# Antibody Fv variants against an EthD domain-containing protein

The target is an EthD domain-containing protein from Actinomycetes. Its binding site spans a helical surface, a neighbouring strand and the adjoining loops.

Target sequence: MTILYGTPTDPAAFREYYMQTHVPLARKMTGLTGWNLQWTDGNPDWILVAELYAEDKAAMDAVLASPEGRAASADLDNFVTGGVVFLTGEEEQVALS

Starting antibody Fv: VH: QVQLQESGPGLVKPSETLSLTCTVSGFPVTSAPQHWVRQAPGKGLEWLGVIFRNGATNYNTPFTSRLTISVDTSKNQFSLKLSSVTAADTAVYYCARSQHMPLAHWGQGTLVTVSS VL: EIVLTQSPDFQSVTPKEKVTITCRASQSVYFFLHWYQQKPDQSPKLLIKHADELESGIPSRFSGSGSGTDFTLTINSLEAEDAATYYCQQRILKGSTFGQGTKLEIK

All structures and outcomes here are computed, so they are plausible predictions that no measurement has confirmed. Antibody residues are labelled heavy or light and numbered sequentially along each chain.

In the starting model, target D77 forms a salt bridge with light R91, hydrogen-bonds to heavy S98 and the heavy M101 backbone, and lies against heavy P33. Target R70 pairs with light D52 and light E53. Aromatic residues of CDR-L1 cover target L64, S73 and F86, while CDR-H2 and CDR-L3 meet the loop around target T81. Each design is compared with the working design, the best one up to that point.

## Heavy M101V + light D52Q

In the heavy M101V + light D52Q variant, predicted recognition of the target is far poorer. Heavy M101 rests against target L76 and D77, and light D52 forms a salt bridge with target R70. Valine has less reach and glutamine has no charge, so either mutation could be responsible. The variant has no reliable modelled placement, and the starting sequence remains the working design.

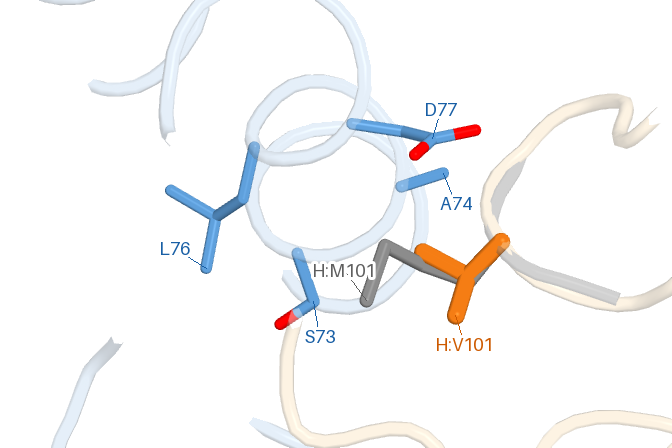
Heavy M101V near target L76 and D77, with the old side chain gray, the new one orange and target residues blue. Dashes in these pictures mark polar contacts in a single prediction; a bond that most other predictions lack is treated as absent in the text.

## Light K94N

The light K94N variant's predicted affinity sinks below that of the working design. Light K94, in CDR-L3, lies against target G82. The new contacts are uncertain, but asparagine may be too short to reach this loop. Lysine stays.

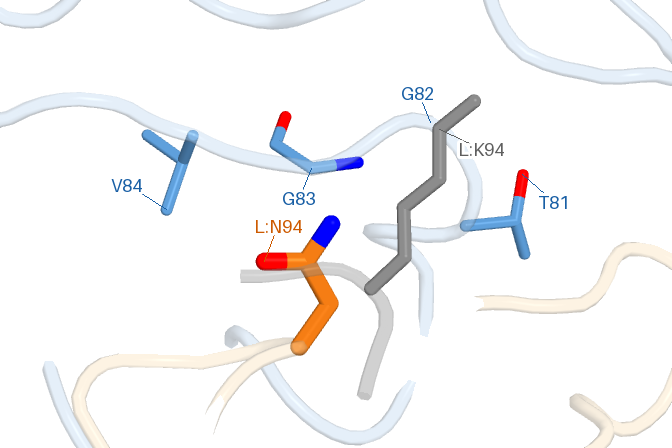
Light K94N beside target T81, G82, G83 and V84.

## Light I92W

With light I92W, computed binding deteriorates sharply. Light I92 makes a hydrophobic contact with target F86, whereas the variant cannot be placed with confidence. The much larger indole ring may crowd the target strand, and the mutation is dropped.

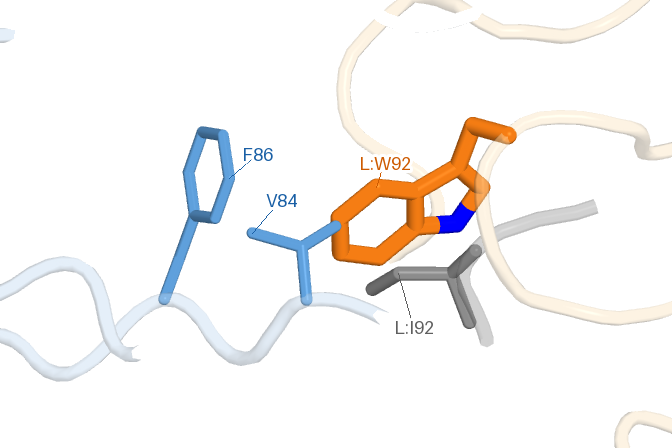
Light I92W beside target V84 and F86.

## Heavy N58D + light I92W

The predicted effect of heavy N58D + light I92W is to lower affinity greatly. Heavy N58 hydrogen-bonds to the target T81 backbone, and aspartate lacks its amide donor. No dependable complex emerges. Since light I92W alone causes a large loss, the aspartate's share is unknown. Neither is kept.

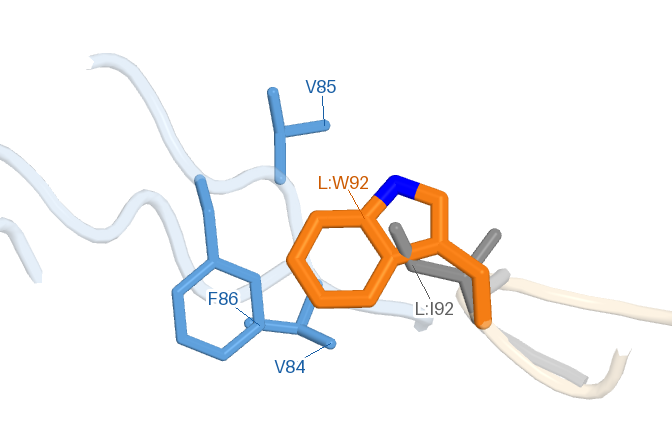
Light I92W, overlaid on the working design's pose, near target V84, V85 and F86.

## Heavy P33Y + heavy N58Y

It would seem that heavy P33Y + heavy N58Y leaves modelled affinity far lower. Heavy P33 touches target D77, and heavy N58 bonds to the target T81 backbone. The new geometry is unresolved, but the tyrosines could crowd the first contact and disrupt the second. Both are discarded.

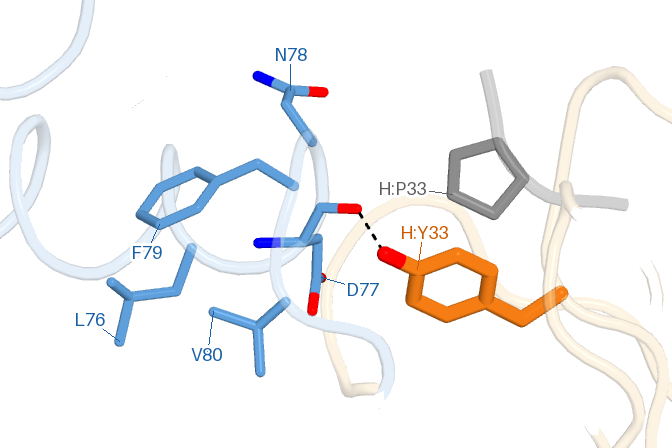
Heavy P33Y near target L76, D77 and N78.

## Heavy N54Y + heavy N58D

In the heavy N54Y + heavy N58D variant, recognition is predicted to be poorer. Heavy N54 only grazes target T9, D10 and T81. Added bulk there, or loss of the heavy N58 hydrogen bond, may explain the decline, although no trustworthy structure distinguishes the two. The working design is unchanged.

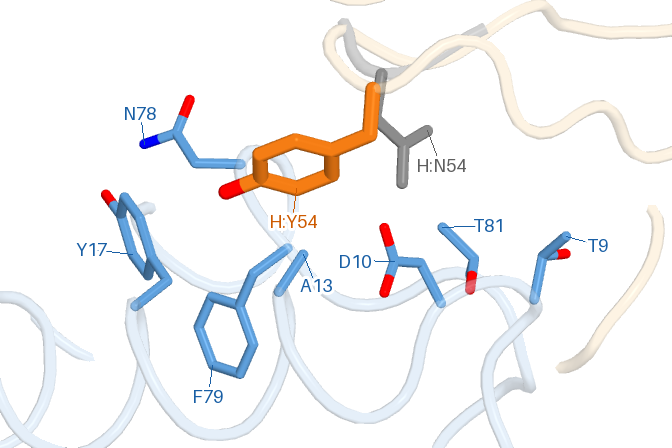
Heavy N54Y near target T9, D10 and T81.

## Light I92T + light L93I

The light I92T + light L93I variant's affinity is expected to fall below that of the working design. The original residues contact target F86 and V85, respectively, and their replacements cannot be located reliably. Threonine offers less hydrophobic surface and isoleucine branches closer to the backbone, so either might loosen the fit. Neither is retained.

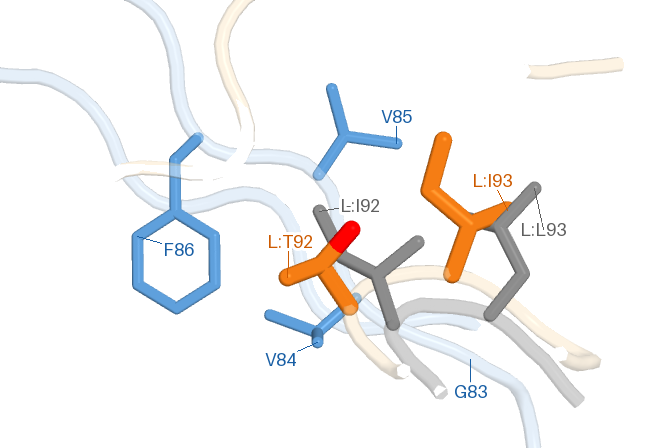
Light I92T + light L93I along target G83, V84, V85 and F86.

## Heavy R53D

With heavy R53D, predicted binding deteriorates. Heavy R53 only brushes target N78 and the variant's placement is uncertain, so direct contacts do not explain the loss. A negative charge may be unwelcome near a site that includes acidic target D77. Arginine stays.

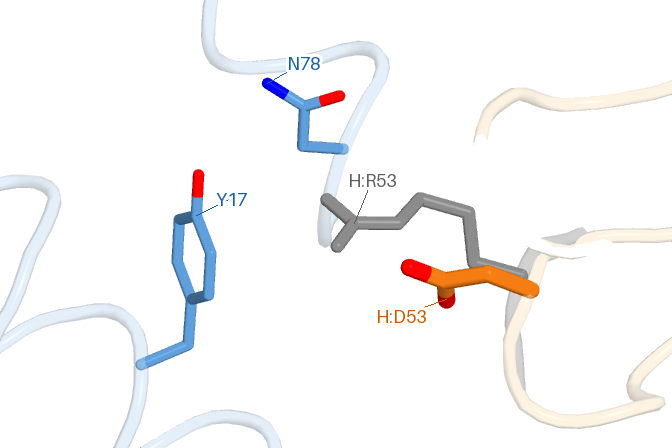
Heavy R53D, overlaid on the working design's pose, near target Y17 and N78.

## Light R91L

The computed effect of light R91L is a large drop in affinity. Light R91 forms a salt bridge with target D77, which leucine cannot supply. The model settles on no clear complex, but leaving that carboxylate without its charged partner is a likely cost. The mutation is rejected.

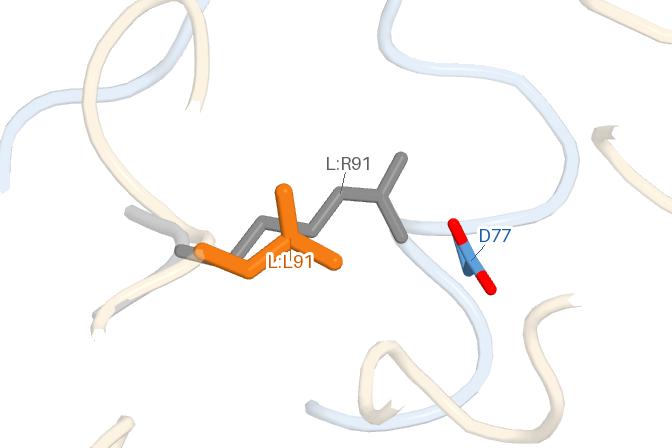
Light R91L, overlaid on the working design's pose, beside target D77.

## Light D52Y + light K94V

Light D52Y + light K94V appears to leave predicted affinity lower. Tyrosine removes a charge that pairs with target R70, and valine shortens the side chain that meets target G82. Either could matter, and the new contacts are undetermined. The pair is set aside.

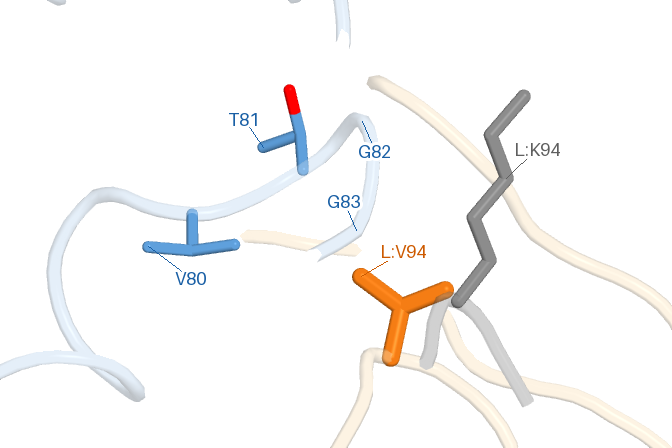
Light K94V beside target V80, T81, G82 and G83.

## Light F31E + light F32T

In the light F31E + light F32T variant, modelled recognition is much poorer. Both phenylalanines lie against target S73, and light F32 also meets target F86. Smaller charged or polar side chains probably cannot replace this broad aromatic cover, though the variant has no dependable structure. Both rings stay.

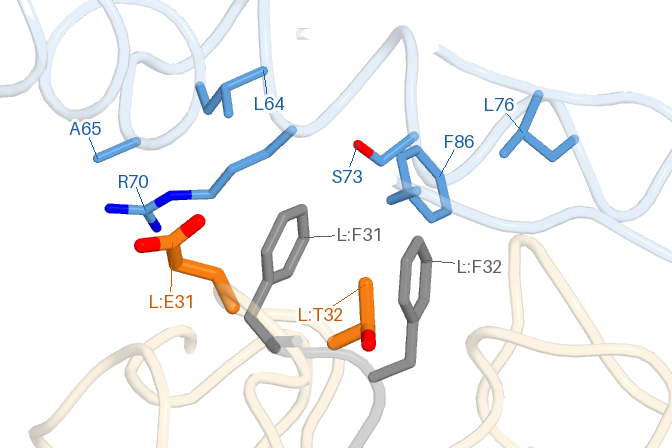
Light F31E + light F32T near target R70, S73, L76 and F86.

## Light Y30W + light F32Y

The light Y30W + light F32Y variant's computed affinity drops below that of the working design. Light Y30 contacts target M1, L64 and T88, while light F32 contacts target S73 and F86. The new arrangement is unclear, but a larger ring or an added hydroxyl may fit this patch less well. Neither is adopted.

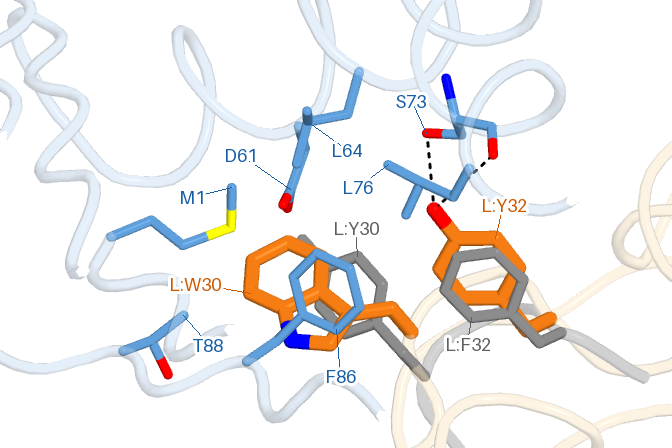
Light Y30W + light F32Y near target M1, L64, S73, F86 and T88.

## Heavy H100G

With heavy H100G, predicted binding improves greatly. The histidine, in CDR-H3, rests against target A74, whereas glycine makes a backbone hydrogen bond to target D77. Light H50 now contacts target A74, and light I92 gains a backbone-to-backbone hydrogen bond with target V84, although heavy A56 loses contact with target T81. Removing the side chain plausibly lets the loop settle closer to the helix. This variant becomes the working design.

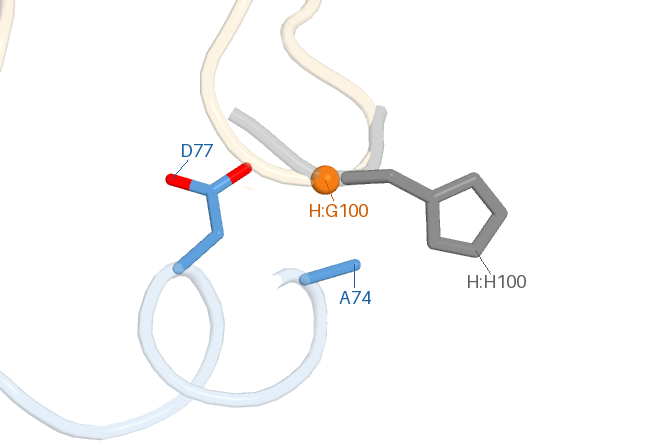
Heavy H100G beside target A74 and D77.

## Heavy G100D

The expected effect of heavy G100D is to lower affinity. Aspartate touches target A74, as histidine does, and the backbone bond to target D77 disappears. Contacts gained between heavy A56 and target T81, and between light F31 and target R70, do not compensate. Both side chains tried here seem to obstruct the backbone's approach, so glycine is retained.

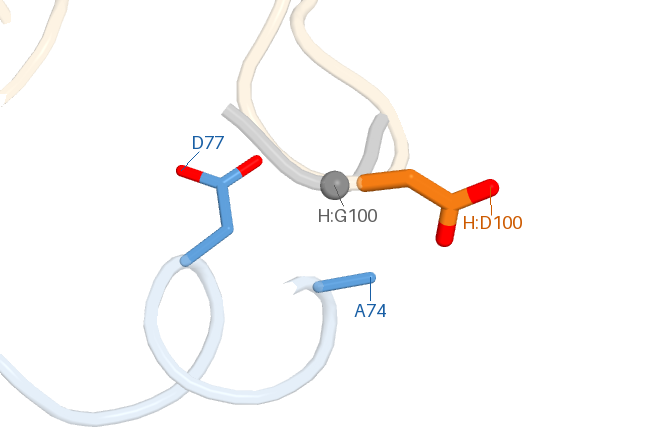
Heavy G100D beside target A74 and D77.

## Heavy F52H + light L93S

It would seem that heavy F52H + light L93S leaves predicted affinity higher. Histidine preserves the ring contact with target T81. Light L93 only skims target G83, V84 and V85 in the working design, and serine remains similarly peripheral. Heavy A56 regains target T81, while light I92 trades its backbone bond with target V84 for contact with target F86.

More polar residues may suit these positions, but the contacts neither clearly explain the gain nor assign it to one mutation. Both enter the working design.

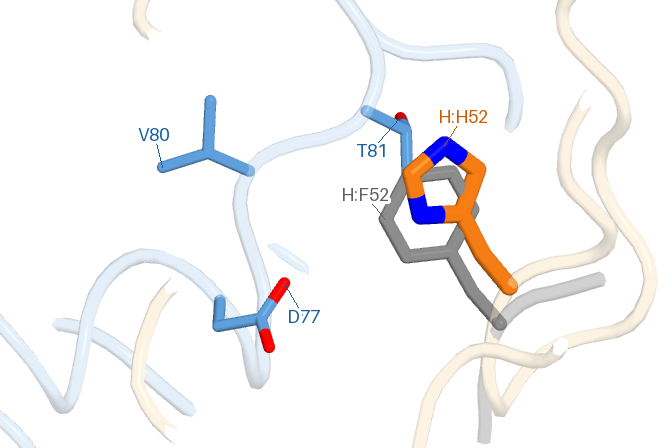
Heavy F52H near target D77, V80 and T81.

## Heavy P33R

In the heavy P33R variant, computed recognition is far poorer. Proline sits against target D77, and arginine yields no convincing complex despite its complementary charge. As may also hold for tyrosine, the replacement could be too bulky or could alter the shape of CDR-H1. Proline stays.

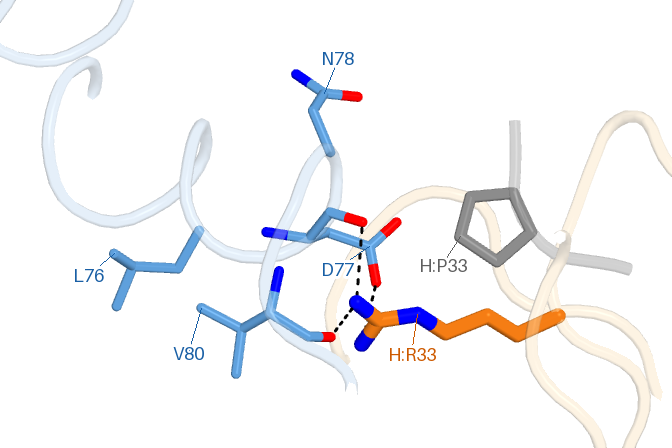
Heavy P33R near target L76, D77, N78 and V80.

## Light Y30F + light G95I

The light Y30F + light G95I variant's predicted affinity rises above that of the working design. In that design, light Y30 contacts only target F86, whereas phenylalanine also reaches target M1, L64 and T88. Losing the hydroxyl may help the ring fit this largely hydrophobic patch. Elsewhere, heavy R53 gains a hydrogen bond to target N78, and light I92 loses contact with target F86.

Light position 95 has no persistent target contact before or after, but isoleucine could affect the shape of CDR-L3, so the contributions cannot be separated. Both mutations are carried forward.

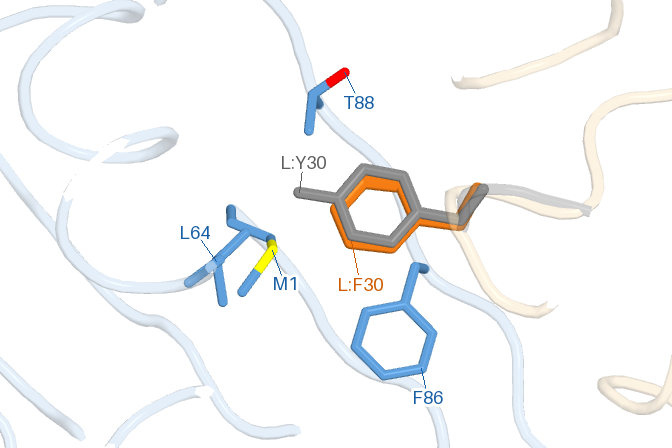
Light Y30F among target M1, L64, F86 and T88.

## The resulting design

The best design overall carries heavy F52H + heavy H100G + light Y30F + light L93S + light G95I, and is predicted to bind far better than the starting Fv.

Final sequence: VH: QVQLQESGPGLVKPSETLSLTCTVSGFPVTSAPQHWVRQAPGKGLEWLGVIHRNGATNYNTPFTSRLTISVDTSKNQFSLKLSSVTAADTAVYYCARSQGMPLAHWGQGTLVTVSS VL: EIVLTQSPDFQSVTPKEKVTITCRASQSVFFFLHWYQQKPDQSPKLLIKHADELESGIPSRFSGSGSGTDFTLTINSLEAEDAATYYCQQRISKISTFGQGTKLEIK

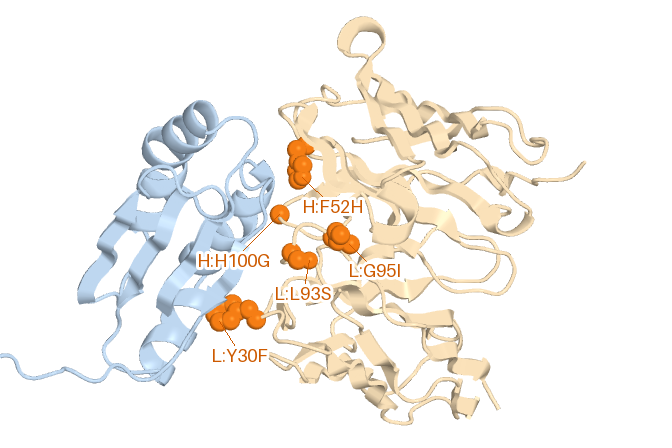
The whole final complex, with the target pale blue, the antibody pale orange and side chains that differ from the start as orange spheres.

## What the target asks of a binder

The predictions favor a close polar network around target D77: a positive charge at light R91, and hydrogen bonds from heavy S98 and the backbones of heavy G100 and M101. Glycine at heavy 100 is the one improvement traced to a single mutation. Compact heavy P33 and the long hydrophobic side chain of heavy M101 complete the enclosure.

Around this centre, the favored design uses phenylalanines at light 30, 31 and 32 to cover the surface around target L64, S73 and F86, and acidic residues at light 52 and 53 to pair with target R70. Medium-sized, hydrophobic light I92 meets the strand, long light K94 reaches target G82, and heavy R53 bonds to target N78. Heavy H52 with light S93, and light F30 with light I95, are supported only as pairs.

The predictions argue against bulk at heavy 33 or light 92, histidine or aspartate at heavy 100, charge reversal at heavy 53, loss of charge at light 91, and shorter neutral residues at light 94. Replacing the rings at light 31 and 32 together with smaller polar groups is also strongly disfavored.